Minibinder substitutions against an alpha/beta hydrolase

The target is an alpha/beta hydrolase with this sequence: MTIGLFSRCAGCNATLFAMTRKPEVFKGVRCMVSPQPLSAGVSLRKALERFKIPPEYIKDLDEKVRLKTSFTIDQFSPVPWAKSVMIPTFLYQVRDDVYTDPSDVQAVYDNIPLSEKRLYWIEGTTKRWHGYTYFQRHPEQMLEWFEQYMR

The starting design is a 72-residue minibinder: MKYRIIVIEPDGAIAVVEIDPSKGKRRARVLDQSPSRSGRKIEFSNDDDNNREVYIDNYSEDDDFDDFSFDL

The predicted pose of the binder on its target:
């Protein structure tokens, strides 16, 4: 049975961490599509600024993330874990997403050590959830990726 | 030829979805899924194989997702 992955946002983070920790589990997996990768520290700091919440509250948010994930907000990032990706991977991201920096998403892509990788930027919106629903409206690229590697 | 995708959602929900390209346009069937912390089911758009519409996502174009960063 041929298996692929579809991991979104924090689901991408969890998947990349698992690939770092237990790569042997993924040996039968043919490829992955990962919309909207997100570094928790980047997104939470941008949220505090956007909602004009005093920056000292970052410590409370960091504690909550630590309790839920066992990582600090600066550790909960797909960027370093992308180095462990050993399967063809398609990332896509709303470029003007208010929760991320394009350079952070680019770093995830750059760190993937395979040549079989794609990064697609969704333009014309600032709404992160347009990225989550993108393939309902435009499924062709995701399905081509799966069909290419999932025969 | 059928294949399976494992869907990993931001809130920790996991689903196994079978795709059968031979069944018209993108026939998808959810084979198994875990409960979502947000109460949201993983759905995949489909015409009749699972007796209801199946979506991977049911977000609107509104701002339901503005709270997403706090669901970590």
């Amino acid at each position: 049975m041929t298996i692929g992955l579809f991991s979104r946002c924090a689901g991408c983070n969890a998947t990349l961490f698992a690939m770092t920790r237990k790569p042997e589990v993924f040996k039968g997996v043919r490829c992955m599509v990962s919309p909207q990768p997100l570094s928790a520290g980047v997104s939470l700091r941008k949220a505090l600024e956007r909602f004009k919440i005093p920056p000292e509250y970052i410590k409370d948010l960091d504690e909550k993330v630590r309790l839920k994930t066992s990582f600090t907000i600066d550790q909960f990032s797909p960027v370093p874990w992308a180095k462990s990706v050993m399967i063809p991977t398609f990332l896509y991201q709303v470029r003007d997403d208010v929760y991320t920096d394009p350079s952070d998403v680019q770093a995830v892509y750059d760190n993937i050590p395979l040549s079989e990788k794609r990064l697609y930027w969704i333009e014309g919106t600032t709404k992160r959830w347009h990225g989550y629903t993108y393939f309902q409206r435009h499924p062709e690229q995701m399905l081509e990726w799966f069909e290419q590697y999932m025969r | 030829m059928k294949y399976r995708i494992i869907v990993i959602e931001p809130d920790g929900a996991i689903a196994v979805v079978e795709i059968d390209p031979s069944k018209g346009k993108r026939r998808a069937r959810v084979l198994d899924q875990s409960p979502s912390r947000s109460g949201r089911k993983i759905e995949f758009s489909n015409d009749d194989d699972n007796n209801r519409e199946v979506y991977i996502d049911n977000y609107s174009e509104d701002d339901d997702f503005d709270d997403f960063s706090f669901d970590l």

All structures and outcomes here are computed rather than measured, with binding predicted from a model's assessment of the interface.

1. The first variant carries D64E in the binder's helix, where the aspartate has no steady contact with the target. Predicted binding is essentially unchanged, and the starting design is kept. The binder shifts, and the glutamate only grazes target Y99 and W129. An extra methylene group with the same charge seems to add little.

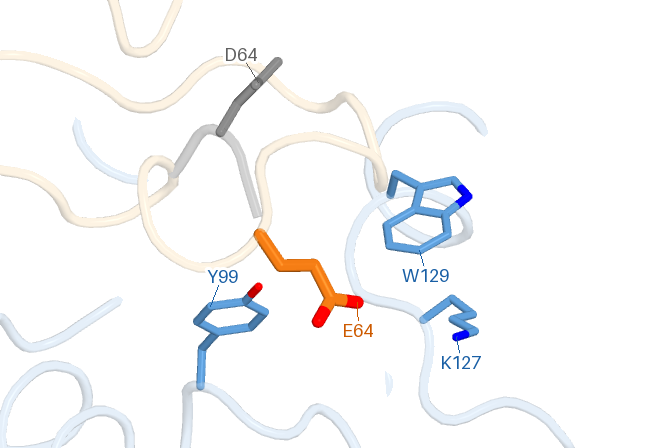
D64E, with the old side chain in gray laid onto the new pose, the new one in orange, and target Y99, K127 and W129 in blue. These views use one predicted model apiece and draw its polar contacts as dashes; the text goes by what most predictions agree on, which may be fewer bonds.

2. D71L replaces an aspartate at the end of the binder's helix that lightly touches target K68. The variant scores above the starting design and becomes the best design so far. In a shifted pose, the leucine rests against target F76, while binder E9 gains packing with target R8 and binder D64 engages target R128. An aromatic ring probably makes a better neighbour for leucine than for a carboxylate, which is costly to remove from water.

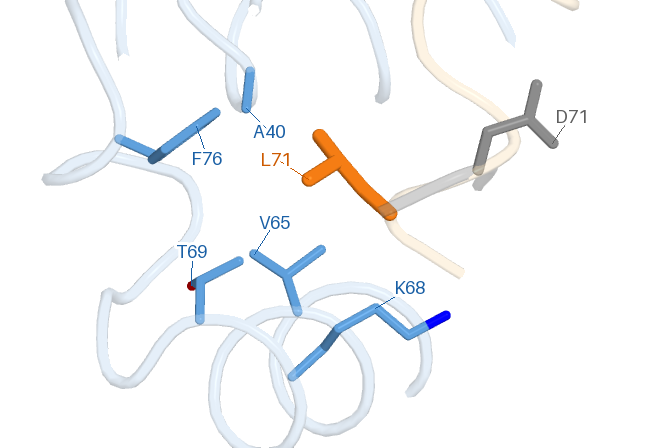
D71L with target A40, V65, K68, T69 and F76.

3. D64E is tried with L71 in place. Binder D64 now lies against target R128 and W129 and hydrogen bonds to their backbone. The variant scores level with the best design so far and is dropped. The glutamate contacts target Y99 and R128 without those hydrogen bonds, and binder E61 loses its salt bridge to target K127. The gains and losses may roughly cancel.

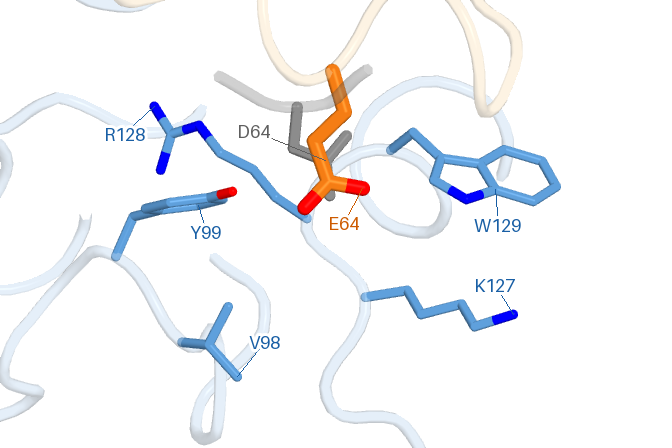
D64E with target V98, Y99, K127, R128 and W129.

4. N51D puts a negative charge on the binder's fifth strand, at a position with no stable target contact. The modelled interface is about as good as before, so N51 stays. The aspartate finds no partner either, which likely explains the result. Elsewhere, binder P21 comes to rest against target E147, with no evident benefit.

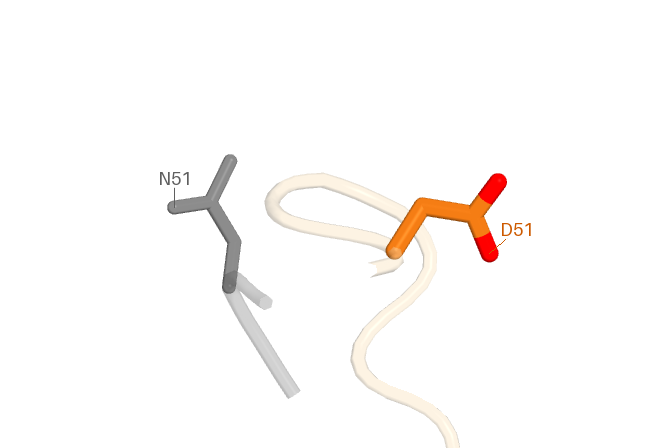
N51D, with no target residue near enough to be drawn.

5. E9H/Y59M/D62R changes three binder positions. E9, on the first strand, forms a salt bridge with target R8; Y59, in a loop, leans on target W129; and D62, in the helix, has no steady partner. Predicted binding is about the same, and none of the three is kept. The histidine hydrogen bonds to R8, the methionine still meets W129, and the arginine brushes that same tryptophan. The replacements may cover much the same roles, although opposing effects could be hidden in the combination.

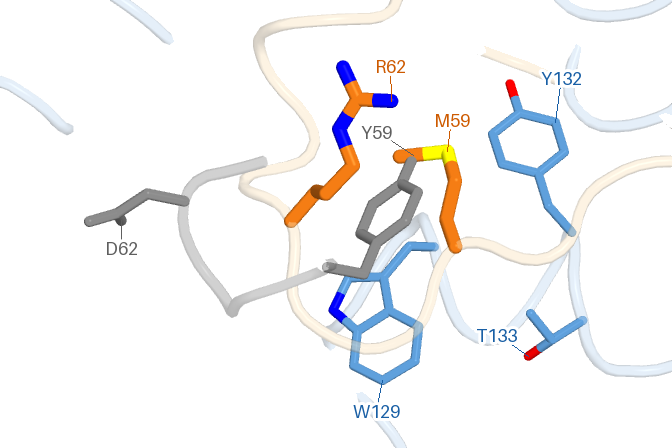
Y59M and D62R with target W129, Y132 and T133.

6. P10W alters the loop after the binder's first strand, where the proline sits against target R8 and C9. The modelled interaction is about as strong as before, and P10 is retained. The tryptophan keeps only the C9 contact, and nearby binder I5 and E9 lose some packing. The large ring apparently finds no additional surface to cover.

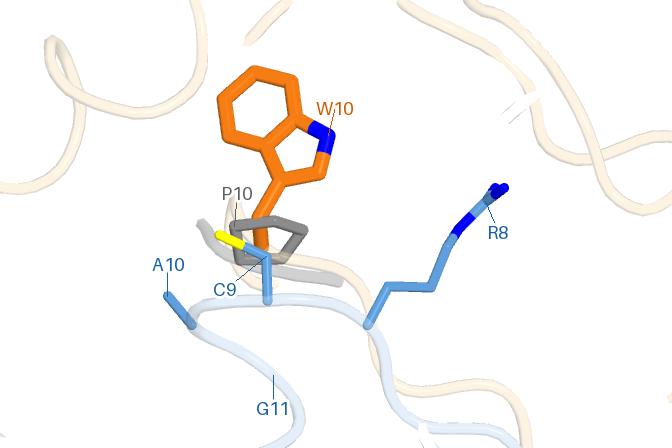
P10W with target R8, C9, A10 and G11.

7. I8D introduces a charge into the binder's first strand. The isoleucine makes backbone hydrogen bonds with target F6 and R8 and fits against target S7 and G11. The variant scores far below the best design so far and is rejected. The binder can no longer be placed reliably, so there are no new contacts to interpret. A plausible cause is that aspartate, which is poorly suited to β-strands and costly to bury, disrupts the pairing of the two strands.

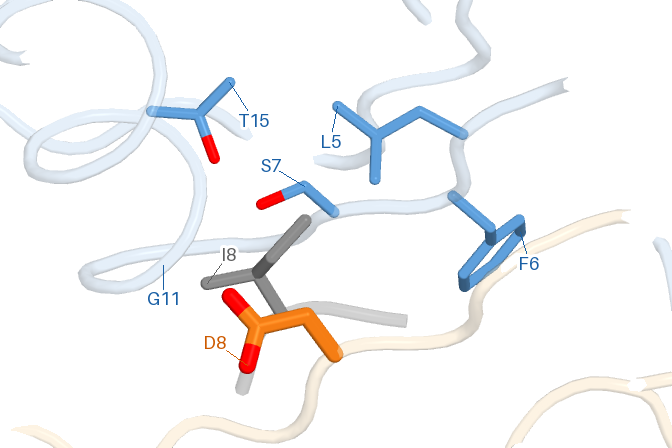
I8D with target L5, F6, S7, G11 and T15.

8. E9Q removes the charge from the next binder residue, which both lies along target R8 and forms a salt bridge with it. Predicted binding is effectively unchanged, and E9 remains. The glutamine makes only glancing contact with target R8 and G11, and binder F68 parts from target L38. In this design the salt bridge appears dispensable, perhaps because the strand pairing holds without it.

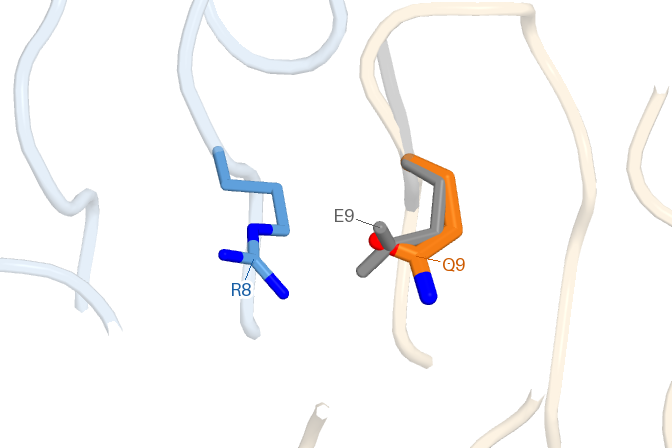
E9Q with target R8.

9. L71H replaces the binder's helical leucine that rests on target F76. The modelled interface deteriorates, so L71 is kept. The pose shifts, and the histidine skims target C9, A10, L38, K68 and F76 without settling against any. Binder F68 and F70 also lose contacts with target S43 and A10, respectively. This largely nonpolar patch seems to suit a polar ring less well than leucine, as it did aspartate.

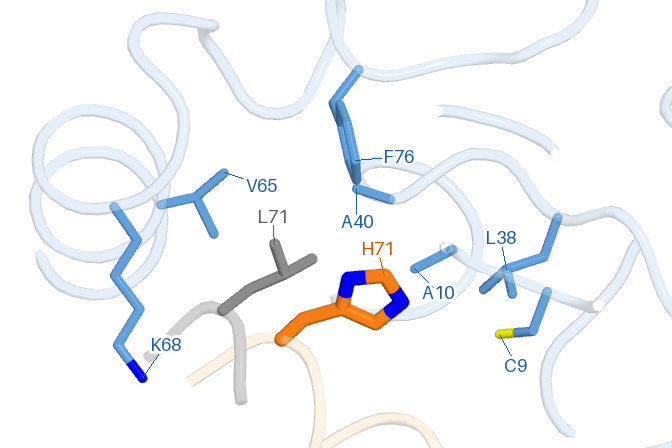
L71H with target C9, A10, L38, A40, V65, K68 and F76.

10. D67L changes an aspartate in the binder's helix that forms salt bridges with target R8 and R128, touches C9 and Y132, and hydrogen bonds to Y132. Predicted binding is improved, and L67 joins L71 in the best design so far. The leucine nestles against target S43 and Y99. Binder I56 and E61 gain backbone hydrogen bonds with target R8 and W129, respectively, while binder D64 lets go of R128. The old polar contacts may have barely repaid the cost of shedding water, leaving the new packing more favorable.

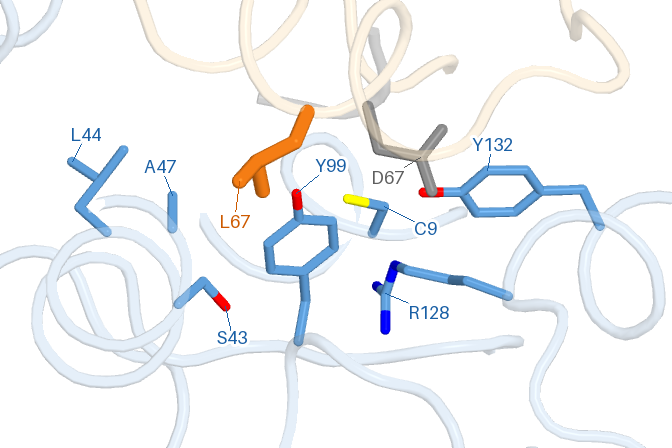
D67L with target C9, S43, L44, A47, Y99, R128 and Y132.

11. I56D falls in a binder loop, where the isoleucine contacts target F6 and R8 and has a backbone hydrogen bond to R8. The modelled interaction gets weaker, and the substitution is discarded. The binder moves, leaving the aspartate just within reach of target T133 and R137. Binder Y59 separates from target Y132, and binder E61 from target W129. Losing the branched nonpolar side chain probably unsettles this stretch of the binder.

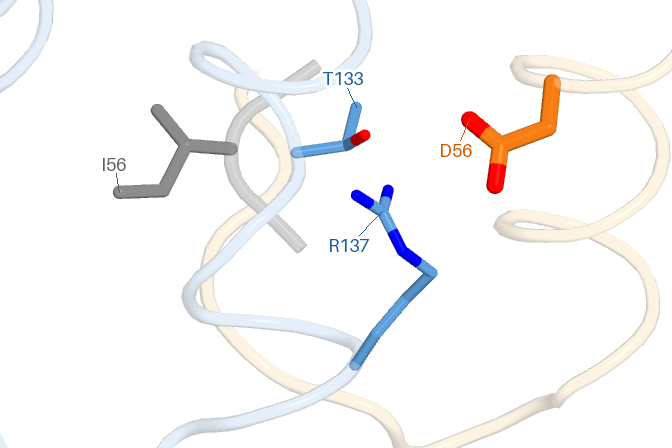
I56D with target T133 and R137.

12. L71I exchanges the binder's leucine for its isomer, at a position now in contact with target L38, A40, L44 and F76. The variant scores below the best design so far, and leucine stays. The isoleucine reaches only target L44 and V65, and the backbone hydrogen bonds gained in variant 10 disappear. Shape appears to matter as well as hydrophobicity: isoleucine branches closer to the backbone and is less comfortable in a helix.

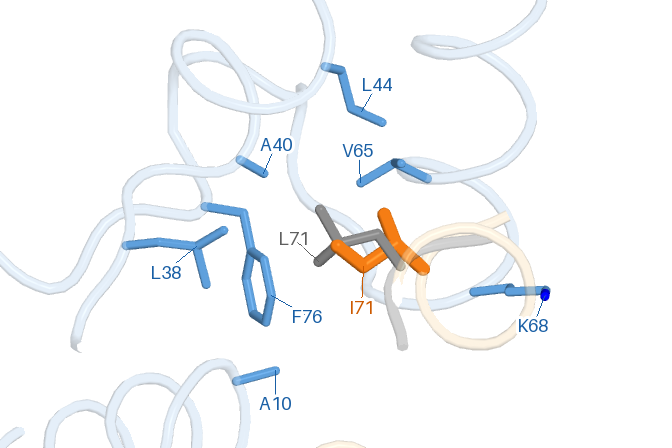
L71I with target A10, L38, A40, L44, V65, K68 and F76.

13. P21K/E53V/D64E spans the binder's second strand, fifth strand and helix. P21 grazes target E147, and E53 grazes target Q136 and P139. D64 forms a salt bridge with target R50, touches F51 and hydrogen bonds to Y99. The modelled interface improves, and all three substitutions are carried forward. K21 forms a salt bridge with target E147, V53 meets target L143, and E64 packs against Y99 while keeping a hydrogen bond to it. The new charge pair and nonpolar contact are plausible contributors, but no substitution can be credited alone, and the earlier D64E variants had different backgrounds.

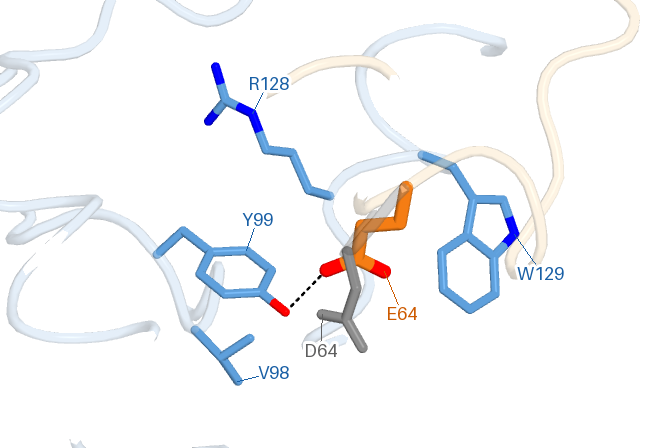
D64E with target V98, Y99, R128 and W129.

14. E9Q is tried on the updated design, where binder E9 still has its packing and salt bridge with target R8. Predicted binding is reduced, so the glutamate is retained. The glutamine hydrogen bonds to R8, but binder F44, V53 and D57 lose their respective contacts with target F135, L143 and T133. Since the same substitution was neutral in variant 8, the value of this charge seems to depend on the rest of the interface.

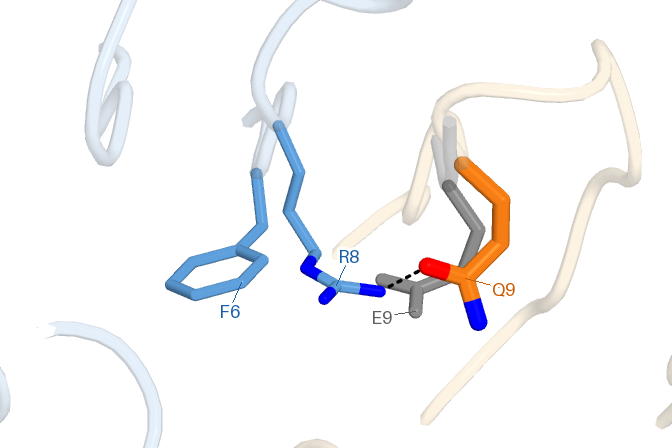
E9Q with target F6 and R8.

15. S60T adds a methyl group to a binder loop residue in faint contact with target W129. The variant scores about the same as the best design so far and is not adopted. The threonine engages W129 just as faintly, and binder F44 loses contact with target F135. The position is probably too peripheral for so small a change to matter.

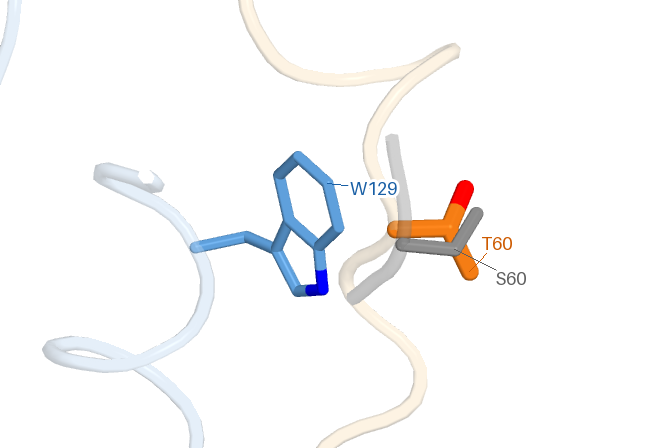
S60T with target W129.

16. L72Y changes the binder's last residue, which lies against target L61 and K64. Predicted binding is practically unchanged, and L72 stays. The tyrosine gives up that packing and makes a backbone hydrogen bond with target K68, while binder L71 moves from target A40 and F76 to V65. The end of the chain may have alternative arrangements of similar value.

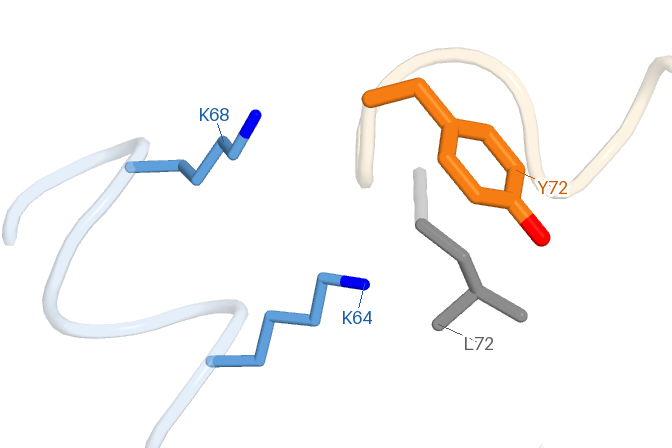
L72Y with target K64 and K68.

17. I56Y places an aromatic ring at a binder loop position that now only brushes target Q136. The modelled interface deteriorates, and I56 is kept. The tyrosine has no consistent target contact, while binder V53 loses target L143 and binder L71 loses target A40. Direct contacts at position 56 do not explain the result. As with aspartate, the replacement may alter how the loop positions the rest of the binder.

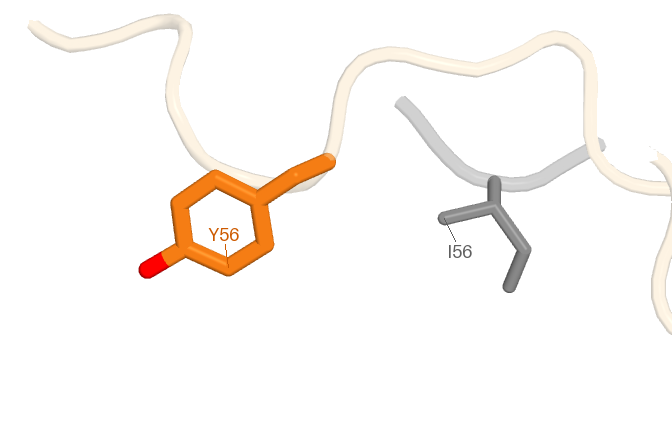
I56Y, with no target residue within drawing range.

The best design overall is variant 13, which carries P21K/E53V/D64E/D67L/D71L. It scores far above the starting design, and its interface is predicted with confidence.

Its sequence is: MKYRIIVIEPDGAIAVVEIDKSKGKRRARVLDQSPSRSGRKIEFSNDDDNNRVVYIDNYSEDDEFDLFSFLL

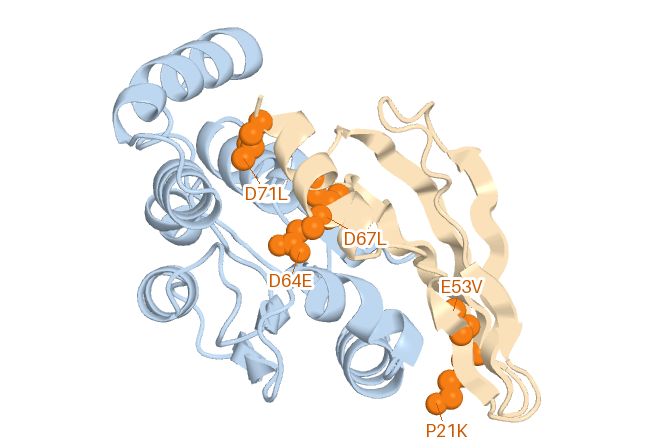
The whole final complex, with the target in pale blue, the binder in pale orange, and side chains that differ from the start as orange spheres.

Against this target, the predictions favor a binder strand paired with the target's N-terminal strand. Binder R4, I6 and I8 supply backbone hydrogen bonds to target T2, G4, F6 and R8, while binder Y3 and I5 cover target F146. Isoleucine suits position 8, where aspartate causes the largest predicted loss. Glutamate is the safer choice at position 9, opposite target R8, although its advantage depends on the background.

In the binder's helix, the predictions favor leucine over aspartate at positions 67 and 71. Position 71, facing target A40 and F76, also prefers leucine to histidine and isoleucine. Along the target helix bearing L143 and E147, the favored design offers a nonpolar V53 and a positive K21, which are supported only as a set with E64. Binder position 56 does best with isoleucine among the residues tried, even when it hardly touches the target.

The substitutions to avoid, by these predictions, are aspartate at binder positions 8 and 56, tyrosine at 56, and polar or β-branched side chains at 71. Those tried at positions 10, 51, 60 and 72 leave predicted binding about where it was.